The binder covered a surface of a Streptosporangium PASTA domain-containing protein formed mainly by β-strands, where isoleucine, leucine and valine side chains lay among charged residues and beside polar loops. All structures and effects described here were computed, not measured experimentally.

Target sequence: MLLLATACTGGGPSLDEAAEVLAADARKLESLHPAVDKKVVDETGDGNDDFASCSNDDTALRVYQVTGNLKEGTQPIPAEQADLYGRPLRDKLKEIGYTIDRNSSWAQPGRSVSILRKQDPGITFIVLVQTSQPNVEIIGKTDCLPAPRRSERGSG

Starting minibinder, 82 residues: MVFQIIATLLQAVNDPEDLREAKRLFRKFPYDDDDDDDDEERYSKKNIKKLIKFVKRVGEKYGIDPEEVEAALAFLERLANQ

Each variant carried substitutions in the binder and was compared with the reference, the best design up to that point.

## Variant 1: positions 41 and 43

Predicted binding held with glutamate 41 to lysine and tyrosine 43 to valine. In this binder loop, Lys41 lost the backbone hydrogen bond to target Ser55, while Val43, like the tyrosine, only grazed that serine. The bond appeared dispensable, and the reference was unchanged.

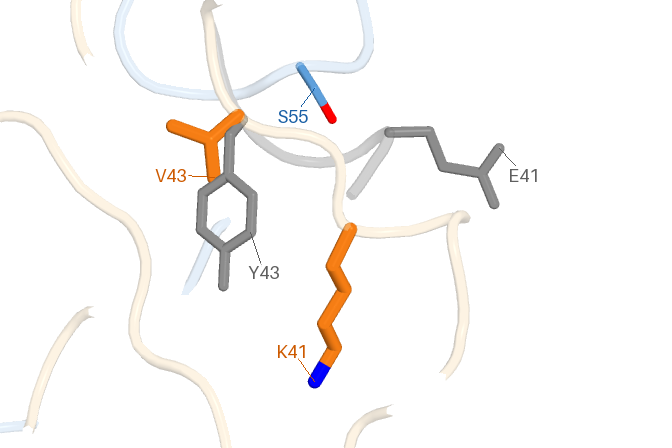
Glutamate 41 to lysine and tyrosine 43 to valine near target Ser55, with old side chains gray, new ones orange and target residues blue. Only one of the repeated predictions is pictured each time, with dashes for its possible hydrogen bonds; only those that persist from model to model count as bonds in the text.

## Variant 2: positions 11 and 31

Modeling suggested that glutamine 11 to arginine with tyrosine 31 to isoleucine greatly loosened binding. Gln11, in binder helix 1, had rested on target Val113, and loop residue Tyr31 had engaged target Asp101 and Arg117. The variant could not be placed reliably, and neither substitution could be singled out.

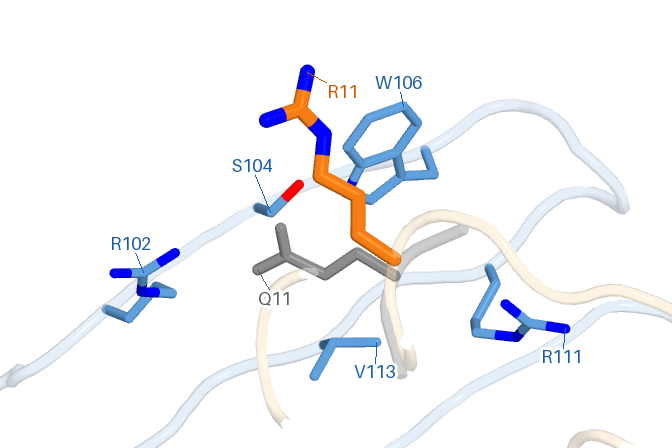
Glutamine 11 to arginine, overlaid on the reference pose, near target Trp106, Arg111 and Val113.

## Variant 3: positions 11 and 26

Glutamine 11 to histidine and phenylalanine 26 to proline, when placed in the reference, shifted predicted binding very unfavorably. Phe26, in binder helix 2, had lain against target Thr124, Ile126, Ile139 and Lys141. No dependable binding mode emerged. Proline removed the ring and may have distorted the helix, although histidine could also have contributed.

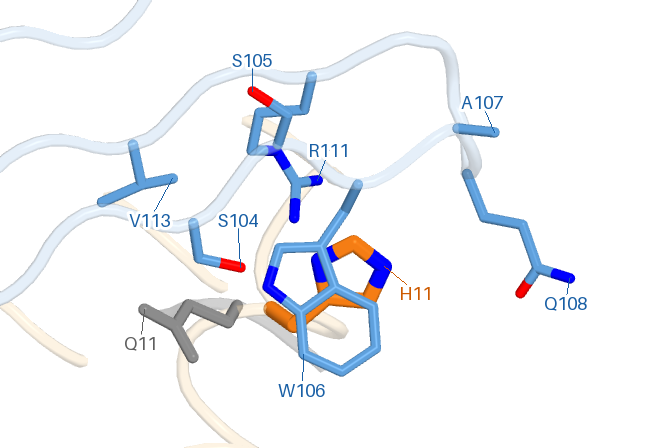
Glutamine 11 to histidine, overlaid on the reference pose, near target Trp106, Gln108 and Val113.

## Variant 4: position 29

Following the substitution of phenylalanine 29 to isoleucine, the target was expected to be bound better. This loop position kept its backbone hydrogen bond to target Lys141, and binder Arg27 gained packing against target Ile139. The smaller, branched side chain may have helped the adjoining helix settle. This variant became the reference.

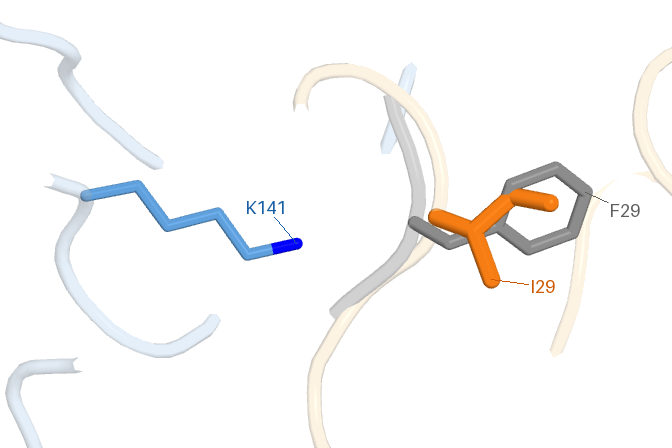
Phenylalanine 29 to isoleucine beside target Lys141.

## Variant 5: positions 13 and 31

Comparing valine 13 to serine plus tyrosine 31 to aspartate with the reference gave the reference the predicted advantage. Ser13 preserved a backbone hydrogen bond to target Arg111. Asp31 formed a salt bridge with target Arg117 but lost the ring's packing there and the hydrogen bond to target Asp101. The charge pair may have been a poor exchange for the tyrosine.

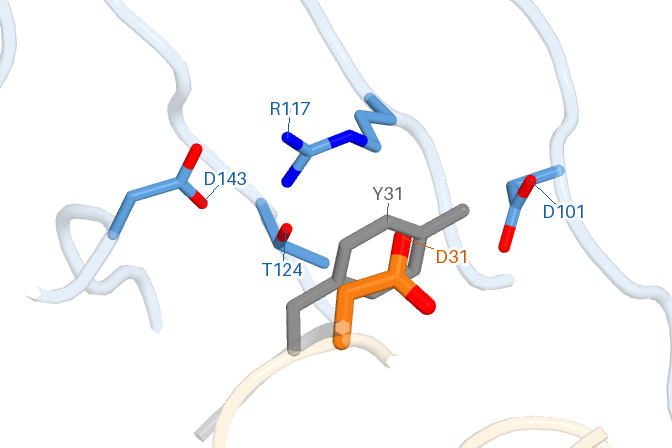
Tyrosine 31 to aspartate near target Asp101 and Arg117.

## Variant 6: positions 4 and 42

In our computational screen, glutamine 4 to arginine with arginine 42 to glutamine was predicted to leave binding about the same. Binder Arg4 still lay against target Arg102 despite their like charges. Gln42 retained the backbone hydrogen bond to target Ser55, which evidently did not require arginine. Neither substitution was kept.

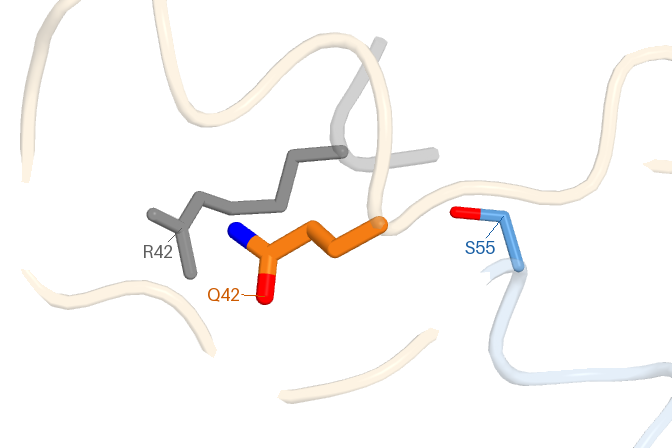
Arginine 42 to glutamine beside target Ser55.

## Variant 7: position 26

Predicted binding worsened sharply with phenylalanine 26 to glutamate alone. The binder's placement became uncertain. A carboxylate was probably a poor replacement for an aromatic ring over target Ile126 and Ile139, since burying charge against nonpolar side chains is costly.

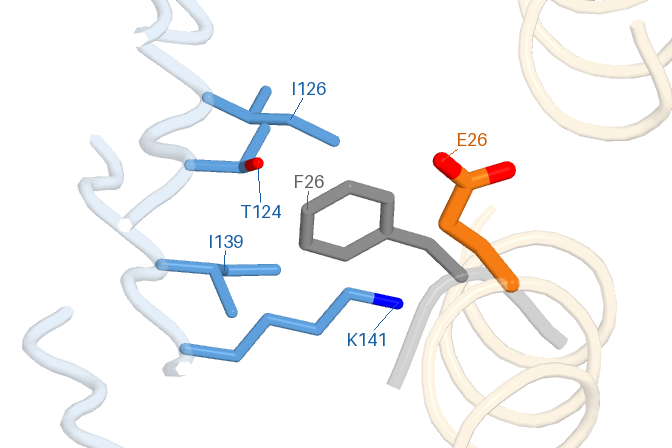
Phenylalanine 26 to glutamate, overlaid on the reference pose, with target Thr124, Ile126, Ile139 and Lys141.

## Variant 8: position 20

The modeled complex suggested that arginine 20 to glutamine did not appreciably change binding. Neither side chain at this helix 2 position touched the target consistently, and the reference stood.

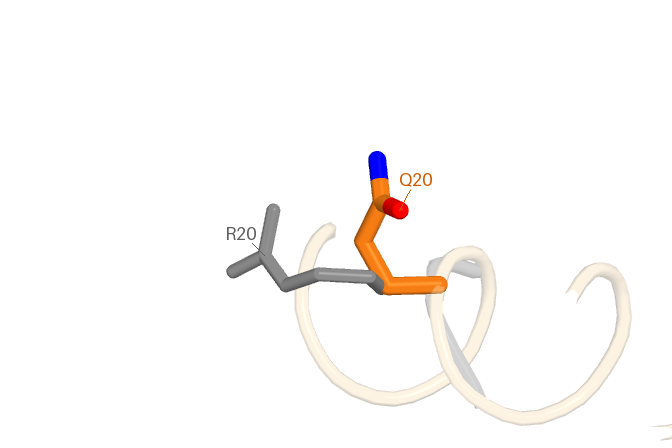
Arginine 20 to glutamine, with no target residue close enough to draw.

## Variant 9: positions 4 and 42

Placed in the reference, glutamine 4 to aspartate and arginine 42 to threonine left predicted binding about where it was. Asp4 added a salt bridge to target Arg102, while Thr42 lost the backbone hydrogen bond to target Ser55. These effects may have canceled or both been minor, and the pair was not retained.

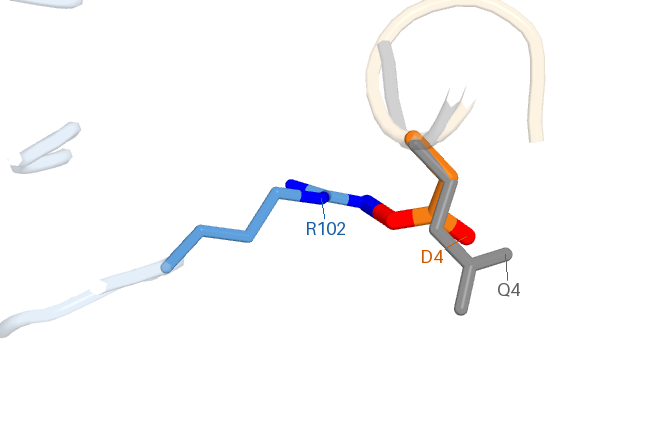
Glutamine 4 to aspartate beside target Arg102.

## Variant 10: positions 23 and 26

Following lysine 23 to tyrosine and phenylalanine 26 to glutamate, much weaker binding was expected. Binder Lys23 had paired with target Glu137 and touched target Ile139. The variant yielded no trustworthy complex, as with Glu26 alone, so it revealed little about the tyrosine.

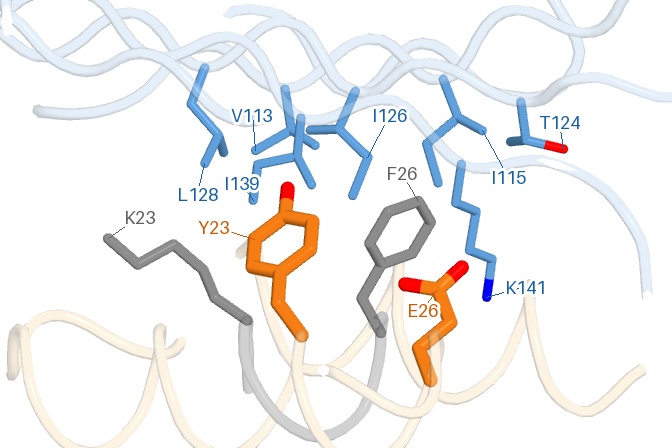
Lysine 23 to tyrosine and phenylalanine 26 to glutamate, overlaid on the reference pose, near target Ile126, Leu128 and Ile139.

## Variant 11: positions 14 and 23

Against the reference, asparagine 14 to leucine with lysine 23 to leucine had the predicted advantage. Leu23 gave up the salt bridge to target Glu137 but stayed against target Ile139, while loop position 14 remained peripheral. Binder Gln11 gained contact with target Trp106, and binder Arg27 regained its starting salt bridge with target Glu43. Leucine plausibly suited the nonpolar strand surface, although neither substitution was tested alone. Both were carried forward.

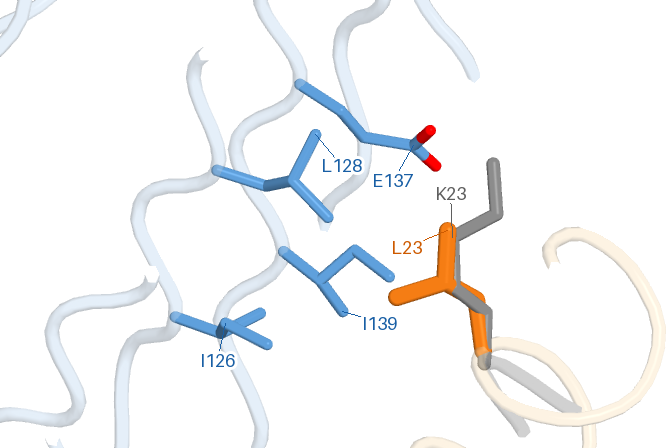
Lysine 23 to leucine near target Ile126, Leu128, Glu137 and Ile139.

## Variant 12: positions 4 and 44

In our screen, glutamine 4 to tyrosine with serine 44 to tryptophan was predicted to weaken binding. Tyr4 reached target Arg102, but Trp44 lost the serine's hydrogen bond to the target Ala52 backbone and its packing against target Ser53. Binder Tyr31 and Arg42 also lost hydrogen bonds, suggesting that the bulky indole displaced the loop.

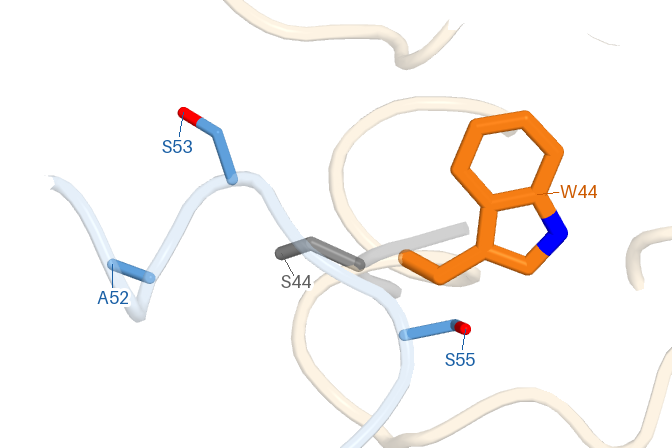
Serine 44 to tryptophan near target Ala52, Ser53 and Ser55.

## Variant 13: positions 27 and 44

Computed binding fell steeply with arginine 27 to leucine and serine 44 to tyrosine. Arg27, in binder helix 2, had paired with target Glu43 while lying across target Val63 and Ile139. Removing two polar anchors may have been responsible, but the new arrangement was too uncertain to interpret.

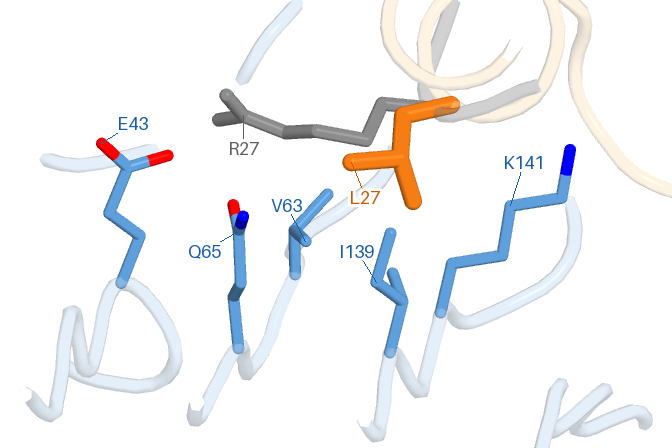
Arginine 27 to leucine, overlaid on the reference pose, near target Glu43, Val63 and Ile139.

## Variant 14: positions 27 and 41

The modeled complex suggested that arginine 27 to leucine with glutamate 41 to serine greatly loosened binding. Leu27 still touched target Val63 and Ile139 but could not pair with target Glu43, and binder Phe26 slipped off that isoleucine. Ser41 lost the bond to target Ser55, a loss tolerated in variant 1, so the missing arginine was the likelier cause.

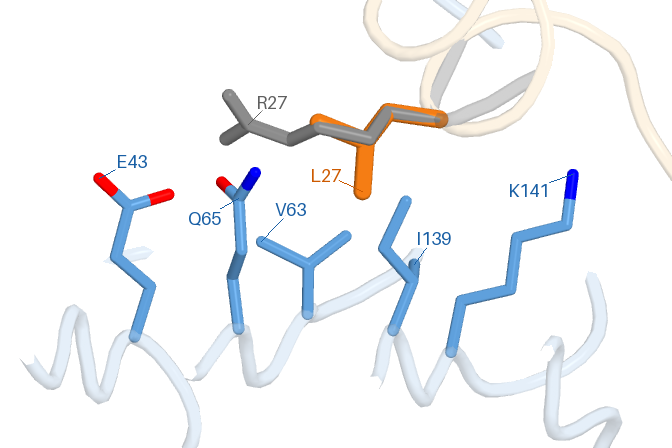
Arginine 27 to leucine with target Glu43, Val63, Gln65 and Ile139.

## Variant 15: positions 11 and 43

Introduced into the reference, glutamine 11 to methionine and tyrosine 43 to alanine shifted predicted binding unfavorably. Met11 remained against target Trp106 but lost a backbone hydrogen bond to target Gln108, and binder Phe26 lost contact with target Ile139. Binder position 43 stayed marginal, though its neighbor Ser44 no longer rested on target Ser53. Either substitution could have been responsible.

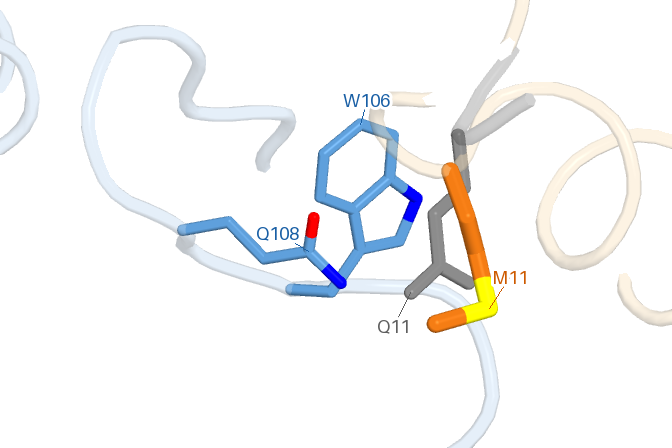
Glutamine 11 to methionine near target Trp106 and Gln108.

## Variant 16: positions 3 and 7

Following phenylalanine 3 to leucine and alanine 7 to serine, both in helix 1, tighter binding was expected. Leu3 only brushed target Ile115, Thr124 and Lys141, where the phenylalanine had packed. Ser7 kept alanine's contacts and added hydrogen bonds to target Trp106 and the target Ser104 backbone, while binder Gln4 bonded to the target Asn103 backbone. These polar contacts may have outweighed the lost packing, although the substitutions were not separated. Both were retained.

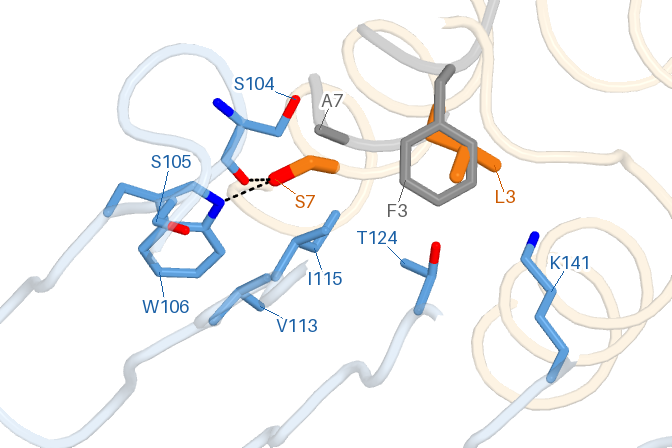
Phenylalanine 3 to leucine and alanine 7 to serine near target Ser104, Trp106 and Ile115.

## Final design and target preferences

Variant 16 was the best design overall, with far better predicted binding than the start and a confidently modeled interface. Its new residues were Leu3, Ser7, Leu14, Leu23 and Ile29.

Final sequence: MVLQIISTLLQAVLDPEDLREALRLFRKIPYDDDDDDDDEERYSKKNIKKLIKFVKRVGEKYGIDPEEVEAALAFLERLANQ

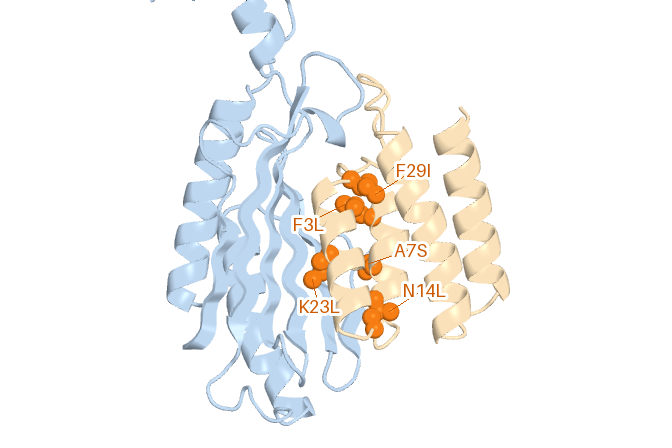
The final complex, with the target pale blue, the binder pale orange and side chains that differ from the start as orange spheres.

The predictions favored an interface centered on binder helix 2, with aromatic Phe26 over the target's isoleucines and long, positive Arg27 reaching target Glu43. Isoleucine was preferred to phenylalanine at binder position 29. On the weaker evidence of paired substitutions, they also favored nonpolar Leu23 beside target Ile139, hydrogen-bonding Ser7 and polar Gln11 near target Trp106, aromatic Tyr31 against target Arg117, and small, polar Ser44 beside target Ala52.

Binder positions 4, 20 and 41 to 43 tolerated some substitutions without predicted benefit. The predictions disfavored glutamate at binder position 26, as well as variants carrying proline there, leucine at 27 or a large aromatic residue at 44. New salt bridges from binder positions 4 and 31 came with no overall predicted gain.